Biochemist: How does a small protein grip a site that combines greasy helical surfaces, an exposed strand and scattered charges? The target is the DNA phosphorothioation-dependent restriction protein DptG from Sphingomonas, possibly just one domain of it.

Target sequence: MAAPSRLSPSDWATIVTLYERGEKNLRDLAEQFGVSKQAIQQGLHARGITKGSRLAEVTTEVEDVARAERERQVQQATETRDNYAKWTDAIAKMVMSKVINAGKNNGSVATANADVLTLKNAMAVIQKARVESWDILQIEDLLGEGASLPDLNVGEYSESELDAIREGNEASYLEGLEDEDEEGSDDSLDD

Starting minibinder: SLKKLKLNIYISDLGSVILEVYLDSKGEPIRYVKSPKTDDEKKRKANIEAAKNIGEIFRLAQLR

Predicted starting complex, target first:
């Protein structure tokens, strides 16, 4: 039900259409939209809908307002998307810091797992909130689809294979990964 | 300009883990993290669990 004391521009577009088609009289429109018959008549008169009205002018005004409302929705969606990107990036950076510290002095990644589990729980909460925010704000409809989840490359290897990877881990190991990057990556290597 | 983070995780049946993190696909690695191999089943499981948790966080961080 529309707000009792004010009608939206889209409400008025509906009123004009119904009135000019002869589908509803002033009484019917007043009842349907919860305003007085006089308010409907004055609103139609202010919009030039009295006798032989010019529907195109009213339709253009309604379309301009609707466009402005959609632009505001797009901006809110953009800000929400950017905020979640910042928050998830912050968690990833914190995880990287914990992992790097755990690897110092030939340490094990296992020593970071308590902190990583805490950050994983935080990421899970953020992901659930993100999904709900995308639905509520219709972000996919307004901004288009986002990036798909990338593949996580988890390989199982013998210890001799891992030793070879460790020995080539400086610059040359990247040559072995280029096939996956070129097939699964976009061409965003250019800047 | 900064591109997607890419993460490769290599795990052995003896619990060795190599994590490689890149800022872009041009292969400029920032850091390698290597866990030592171990015969201790408890340590091996802990390394594997940590690596999988780390990988999932980075995978989810790519949702934008």
């Amino acid at each position: 039900m529309a707000a009792p004391s004010r009608l939206s521009p889209s409400d008025w577009a509906t009123i004009v259409t119904l009135y000019e088609r002869g589908e509803k009289n002033l009484r019917d429109l007043a009842e349907q939209f919860g305003v007085s018959k006089q308010a409907i008549q004055q609103g139609l008169h202010a919009r030039g809908i009295t006798k032989g009205s010019r529907l195109a002018e009213v339709t253009t005004e309604v379309e301009d307002v609707a466009r402005a409302e959609r632009e505001r929705q797009v901006q809110q969606a953009t800000e929400t998307r950017d905020n979640y990107a910042k928050w998830t990036d912050a968690i990833a950076k914190m995880v990287m810091s914990k992992v790097i510290n755990a690897g110092k002095n030939n340490g094990s990644v296992a020593t970071a797992n308590a902190d990583v589990l805490t950050l994983k729980n935080a990421m899970a909460v953020i992901q659930k909130a993100r999904v709900e925010s995308w639905d509520i704000l219709q972000i996919e409809d307004l901004l288009g689809e986002g990036a798909s989840l990338p593949d996580l490359n988890v390989g199982e290897y013998s210890e001799s294979e891992l030793d070879a990877i460790r020995e080539g881990n400086e610059a040359s190991y990247l040559e072995g990964l280029e096939d996956e990057d070129e097939e699964g990556s976009d061409d965003s290597l250019d800047d | 300009s900064l591109k997607k983070l890419k993460l490769n995780i290599y795990i052995s049946d003896l619990g060795s883990v190599i994590l490689e993190v890149y800022l872009d696909s041009k292969g400029e690695p920032i850091r390698y993290v290597k866990s030592p191999k171990t015969d201790d089943e408890k340590k091996r499981k802990a390394n594997i669990e940590a690596a999988k948790n780390i990988g999932e966080i980075f995978r989810l961080a790519q949702l934008r």

Structural biologist: The binder pairs its first strand with the target's and lays its sheet and helix against the target's helices. All the structures and effects here are computed, and none is confirmed by experiment.

Biochemist: What happens with isoleucine 57 to glutamine plus arginine 64 to methionine in the binder?

Structural biologist: That mutant is predicted to be strongly deleterious, with no reliable pose. In the parent sequence, helical Ile57 rests against target Val95, Val116, Leu119 and Lys120, while terminal Arg64 forms a salt bridge with target Asp89. Losing either the hydrophobic packing or the charge could be responsible.

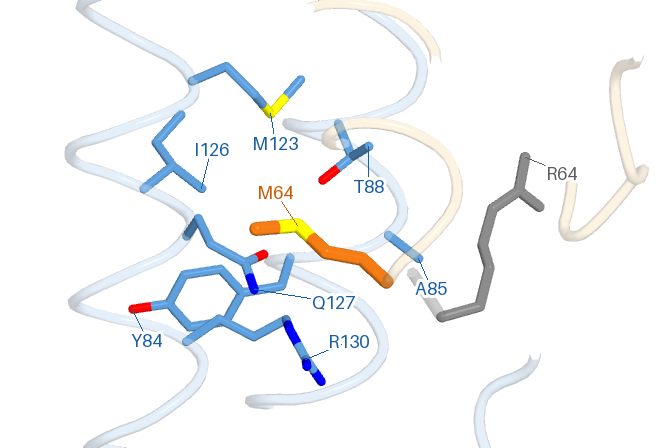
Arginine 64 to methionine near target Ala85, Thr88 and Arg130, with the old side chain gray, the new one orange and target residues blue. These views use one predicted model apiece and draw its polar contacts as dashes; the text follows the consensus of the predictions, so the two can differ.

Biochemist: And glutamate 28 to lysine with isoleucine 54 to alanine?

Structural biologist: The calculation favors the pair, which becomes the parent sequence. Loop position 28 has no steady target contact either way. In the helix, Ala54 only grazes target Val95, Val99 and Val116, where isoleucine packs, and binder Asn47 gains a hydrogen bond to the backbone of target Ala110. A smaller residue may let the helix settle differently, but neither mutation is isolated.

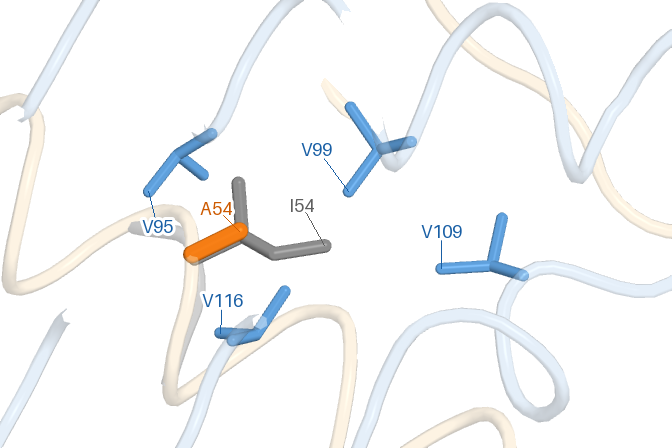
Isoleucine 54 to alanine beside target Val95, Val99 and Val116.

Biochemist: What about tyrosine 10 to arginine, in the first strand?

Structural biologist: It is predicted to be neutral, so tyrosine stays. The ring lies against target Tyr157, Leu162 and Ile165, whereas arginine keeps only Tyr157. That extra packing seems dispensable.

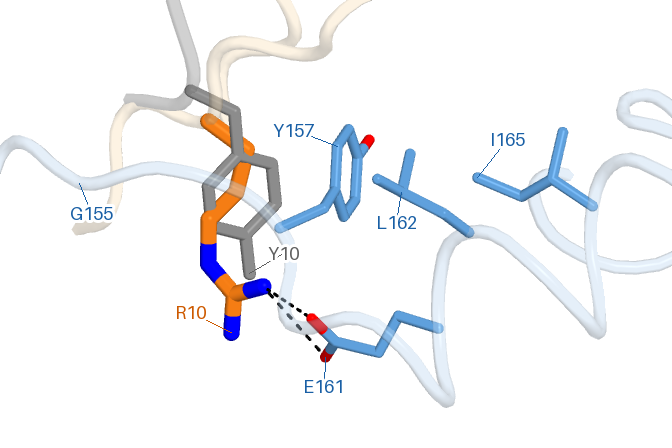
Tyrosine 10 to arginine near target Tyr157, Leu162 and Ile165.

Biochemist: Arginine 59 to leucine together with arginine 64 to phenylalanine?

Structural biologist: Both are dropped: the mutant is heavily disfavored and has no dependable placement. Helical Arg59 packs against target Leu149, Pro150 and Leu152, while Arg64 now just brushes target Ala85 and its neighbors. Removing positive charge may hurt against this acid-rich target, though the blame cannot be divided.

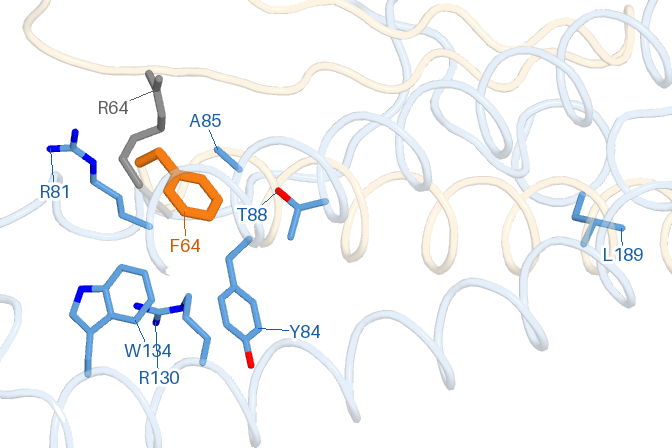
Arginine 64 to phenylalanine near target Ala85, Arg130 and Trp134.

Biochemist: How does isoleucine 11 to tyrosine fare alongside leucine 14 to lysine?

Structural biologist: The combination is predicted to be beneficial, and both carry forward. Tyr11 preserves the strand's backbone hydrogen bonds to target Gly155 and Tyr157, while its packing moves from target Val154 and Glu156 to Gly155 and Glu156. Loop residue 14 still touches target Glu159, whose acid may suit lysine. Either mutation could supply the gain.

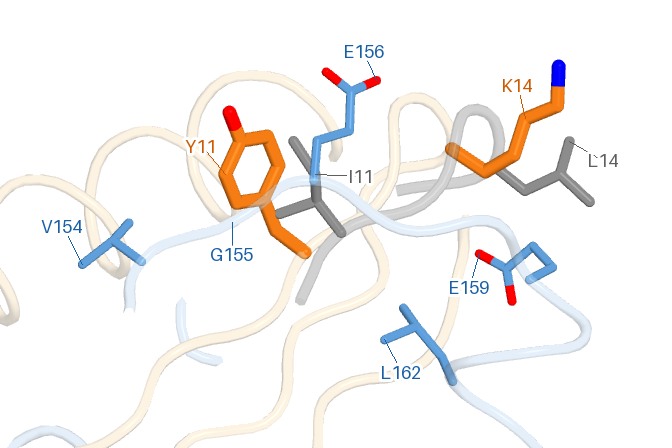
Isoleucine 11 to tyrosine and leucine 14 to lysine, with target Gly155, Glu156 and Glu159.

Biochemist: Leucine 19 to tyrosine, in the second strand?

Structural biologist: The calculation disfavors it, and leucine remains. Both residues contact target Val99, but binder Val17 loses target Val109, and binder Ser35 loses a hydrogen bond to the backbone of target Gly107. The ring may be too bulky, although gains along the first strand leave the cause unclear.

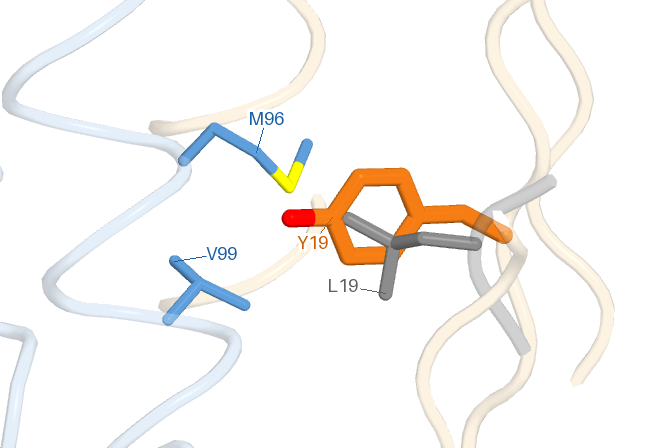
Leucine 19 to tyrosine beside target Met96 and Val99.

Biochemist: And lysine 34 to tyrosine, in the third strand?

Structural biologist: This is predicted to be beneficial and joins the parent sequence. Lysine's salt bridge with target Glu170 gives way to packing against target Arg166, and binder Leu7 regains a backbone hydrogen bond with target Asn153. A flat ring along an arginine plausibly outweighs an exposed ion pair.

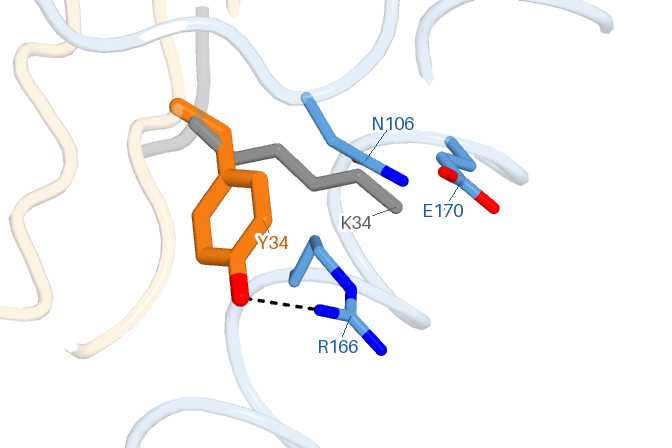
Lysine 34 to tyrosine near target Arg166 and Glu170.

Biochemist: What of leucine 5 to methionine with lysine 43 to isoleucine?

Structural biologist: The effect is computed to be neutral, and neither is kept. Before and after, strand residue 5 merely skims target Pro150, and helical residue 43 skims target Ser108 and Ala110. Such peripheral side chains probably contribute little.

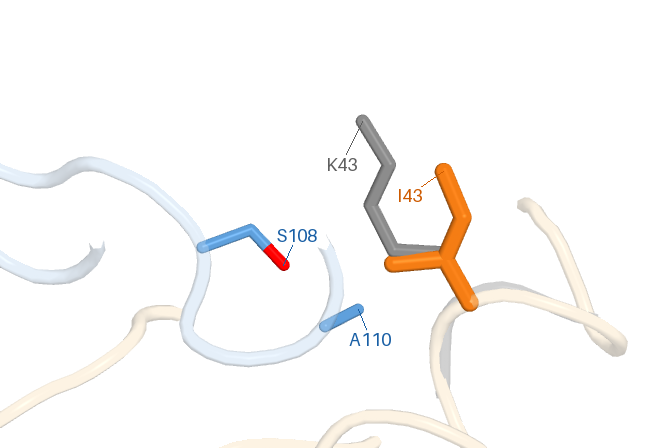
Lysine 43 to isoleucine near target Ser108 and Ala110.

Biochemist: Valine 33 to isoleucine?

Structural biologist: Predicted to be neutral, leaving the parent sequence unchanged. From the third strand, valine touches target Val99 and Ile100; isoleucine retains just Val99, while the binder's helix picks up contacts with target Ala110 and Asn113. Either branched hydrophobe appears acceptable.

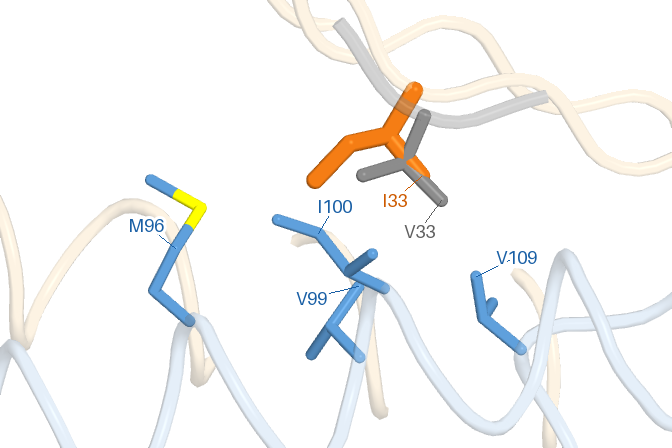
Valine 33 to isoleucine beside target Val99 and Ile100.

Biochemist: How about isoleucine 57 to glutamate?

Structural biologist: It is strongly disfavored by the calculation, which finds no credible pose, so isoleucine stays. Ile57 nestles against target Val95, Leu119 and Lys120. Burying a carboxylate there probably costs more than the lysine could repay. The earlier glutamine mutant also fits a need for a nonpolar residue.

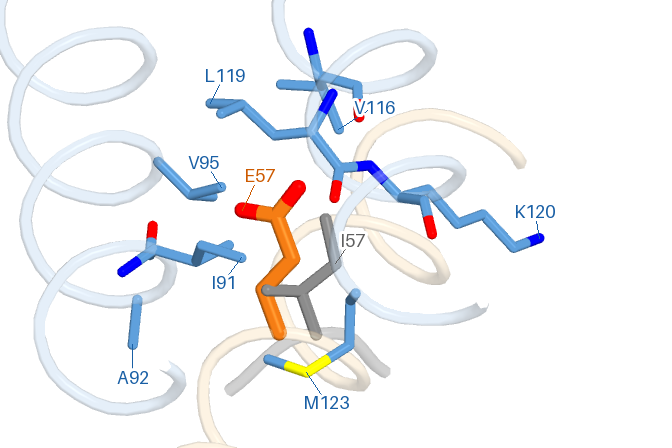
Isoleucine 57 to glutamate, laid onto the parent's pose, among target Val95, Leu119 and Lys120.

Biochemist: Suppose we revert lysine 28 to glutamate and tyrosine 34 to lysine?

Structural biologist: That is predicted to be deleterious and is set aside. Glu28 gains a hydrogen bond to target Ser172, and Lys34 restores the bridge to target Glu170 while touching Arg166. These added contacts don't explain the decline, but it agrees with tyrosine's earlier advantage at 34.

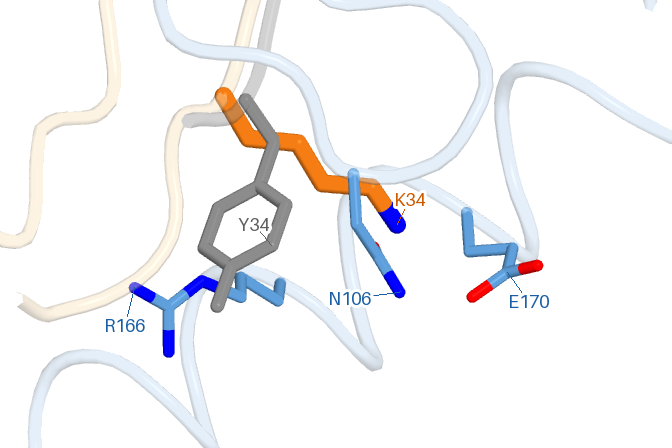
Tyrosine 34 to lysine near target Arg166 and Glu170.

Biochemist: Glutamate 20 to leucine plus alanine 61 to proline?

Structural biologist: The calculation sharply disfavors this mutant and cannot place it with confidence, so neither mutation stays. Glu20, in the second strand, hydrogen-bonds to target Asn169, which leucine's side chain cannot do. Ala61 sits against target Thr88, and proline could distort the binder's helix there. Either might be the cause.

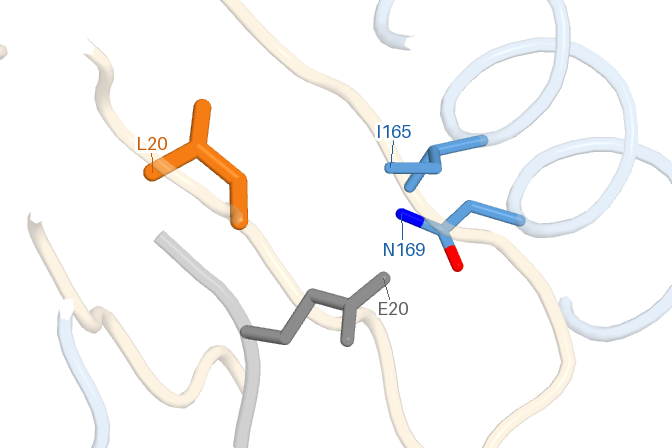
Glutamate 20 to leucine, laid onto the parent's pose, near target Ile165 and Asn169.

Biochemist: And alanine 50 to valine, in the helix?

Structural biologist: Valine is favored by the calculation and enters the parent sequence. It keeps alanine's contacts with target Val109 and Asn113 and also reaches target Val99. Its extra methyl groups probably fill spare hydrophobic space, though binder Val33 gives up its own contact with Val99.

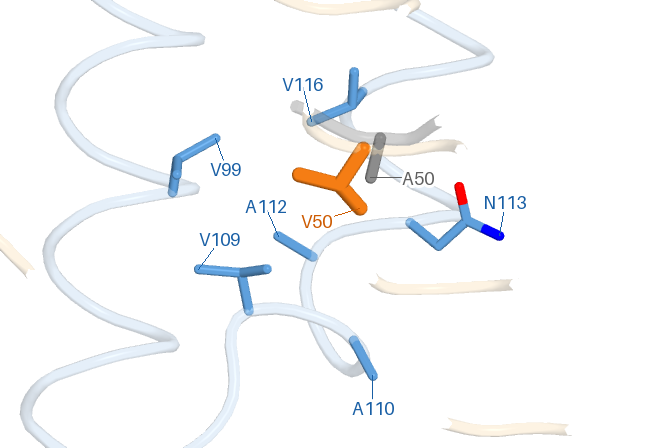
Alanine 50 to valine among target Val99, Val109 and Asn113.

Biochemist: Lysine 14 to glutamate?

Structural biologist: A strongly deleterious effect is predicted, so lysine stays. Lys14 lies against target Glu159, whereas glutamate finds no steady partner and the binder shifts. Repulsion is the likely reason, especially with binder Asp13 already close to target Glu156. Neutral leucine, as in the starting design, would escape that penalty too.

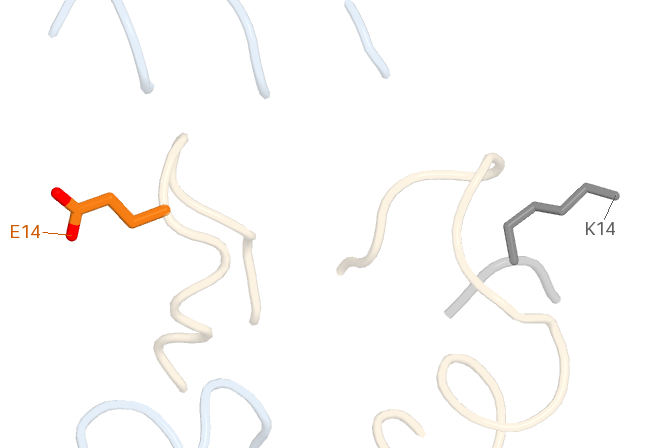
Lysine 14 to glutamate, with the old binder laid onto the new pose and no target residue close enough to draw.

Biochemist: What about leucine 19 to methionine with leucine 63 to lysine?

Structural biologist: The pair is heavily disfavored and is not adopted. Leu19 packs against target Val99 and Ile100, but methionine scarcely reaches Val99. Near the helix end, residue 63 switches its backbone hydrogen bond from target Arg130 to Gln127, and the pose moves. Poorer packing or a lysine near Arg130 could each contribute.

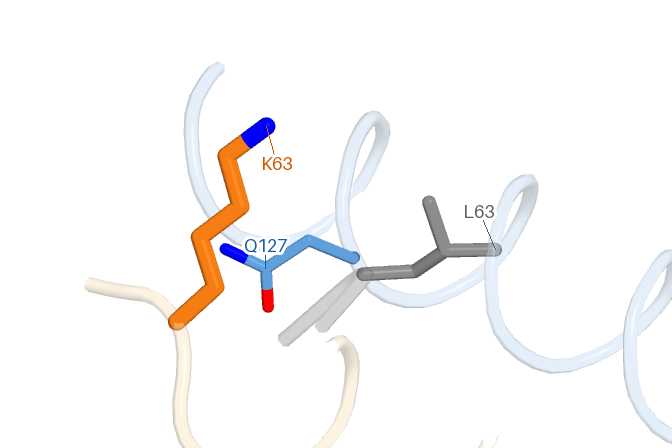
Leucine 63 to lysine near target Gln127, with the old binder laid onto the new pose.

Biochemist: Which design comes out best overall?

Structural biologist: The one carrying Tyr11, Lys14, Lys28, Tyr34, Val50 and Ala54. It is favored over the start by a wide margin, with a confidently predicted interface.

Final sequence: SLKKLKLNIYYSDKGSVILEVYLDSKGKPIRYVYSPKTDDEKKRKANIEVAKNAGEIFRLAQLR

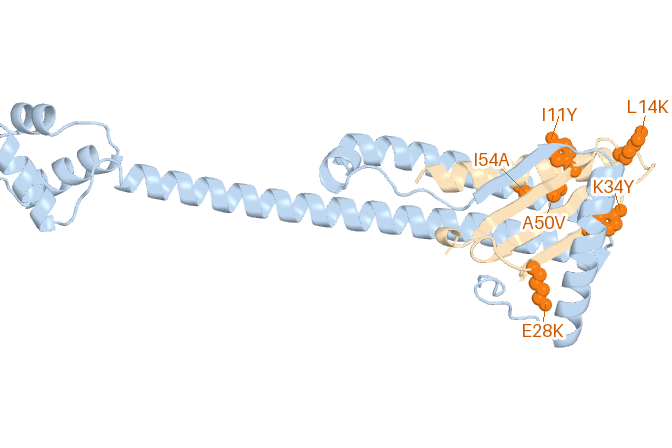
The final complex, with the target pale blue, the binder pale orange and side chains that differ from the start as orange spheres.

Biochemist: So what does this target want from a binder?

Structural biologist: The predictions favor a strand, binder residues 5 to 11, paired through its backbone with target Asp151 to Tyr157. They favor aliphatic side chains facing the target's helical patch: Ile57 against Val95 and Leu119, Val50 against Val99 and Val109, and Leu19 against Val99 and Ile100. Binder position 34 prefers tyrosine to lysine beside target Arg166, while positions 10 and 33 allow some latitude. Tyr11, Lys14, Lys28 and Ala54 arrive in pairs, so their individual gains are uncertain.

The calculation argues against an acid at binder position 14 or 57 and a bulky ring at 19. With less certainty, because only double mutants address them, it favors keeping the binder's Glu20, Arg59, Leu63 and Arg64, and keeping proline out of its helix.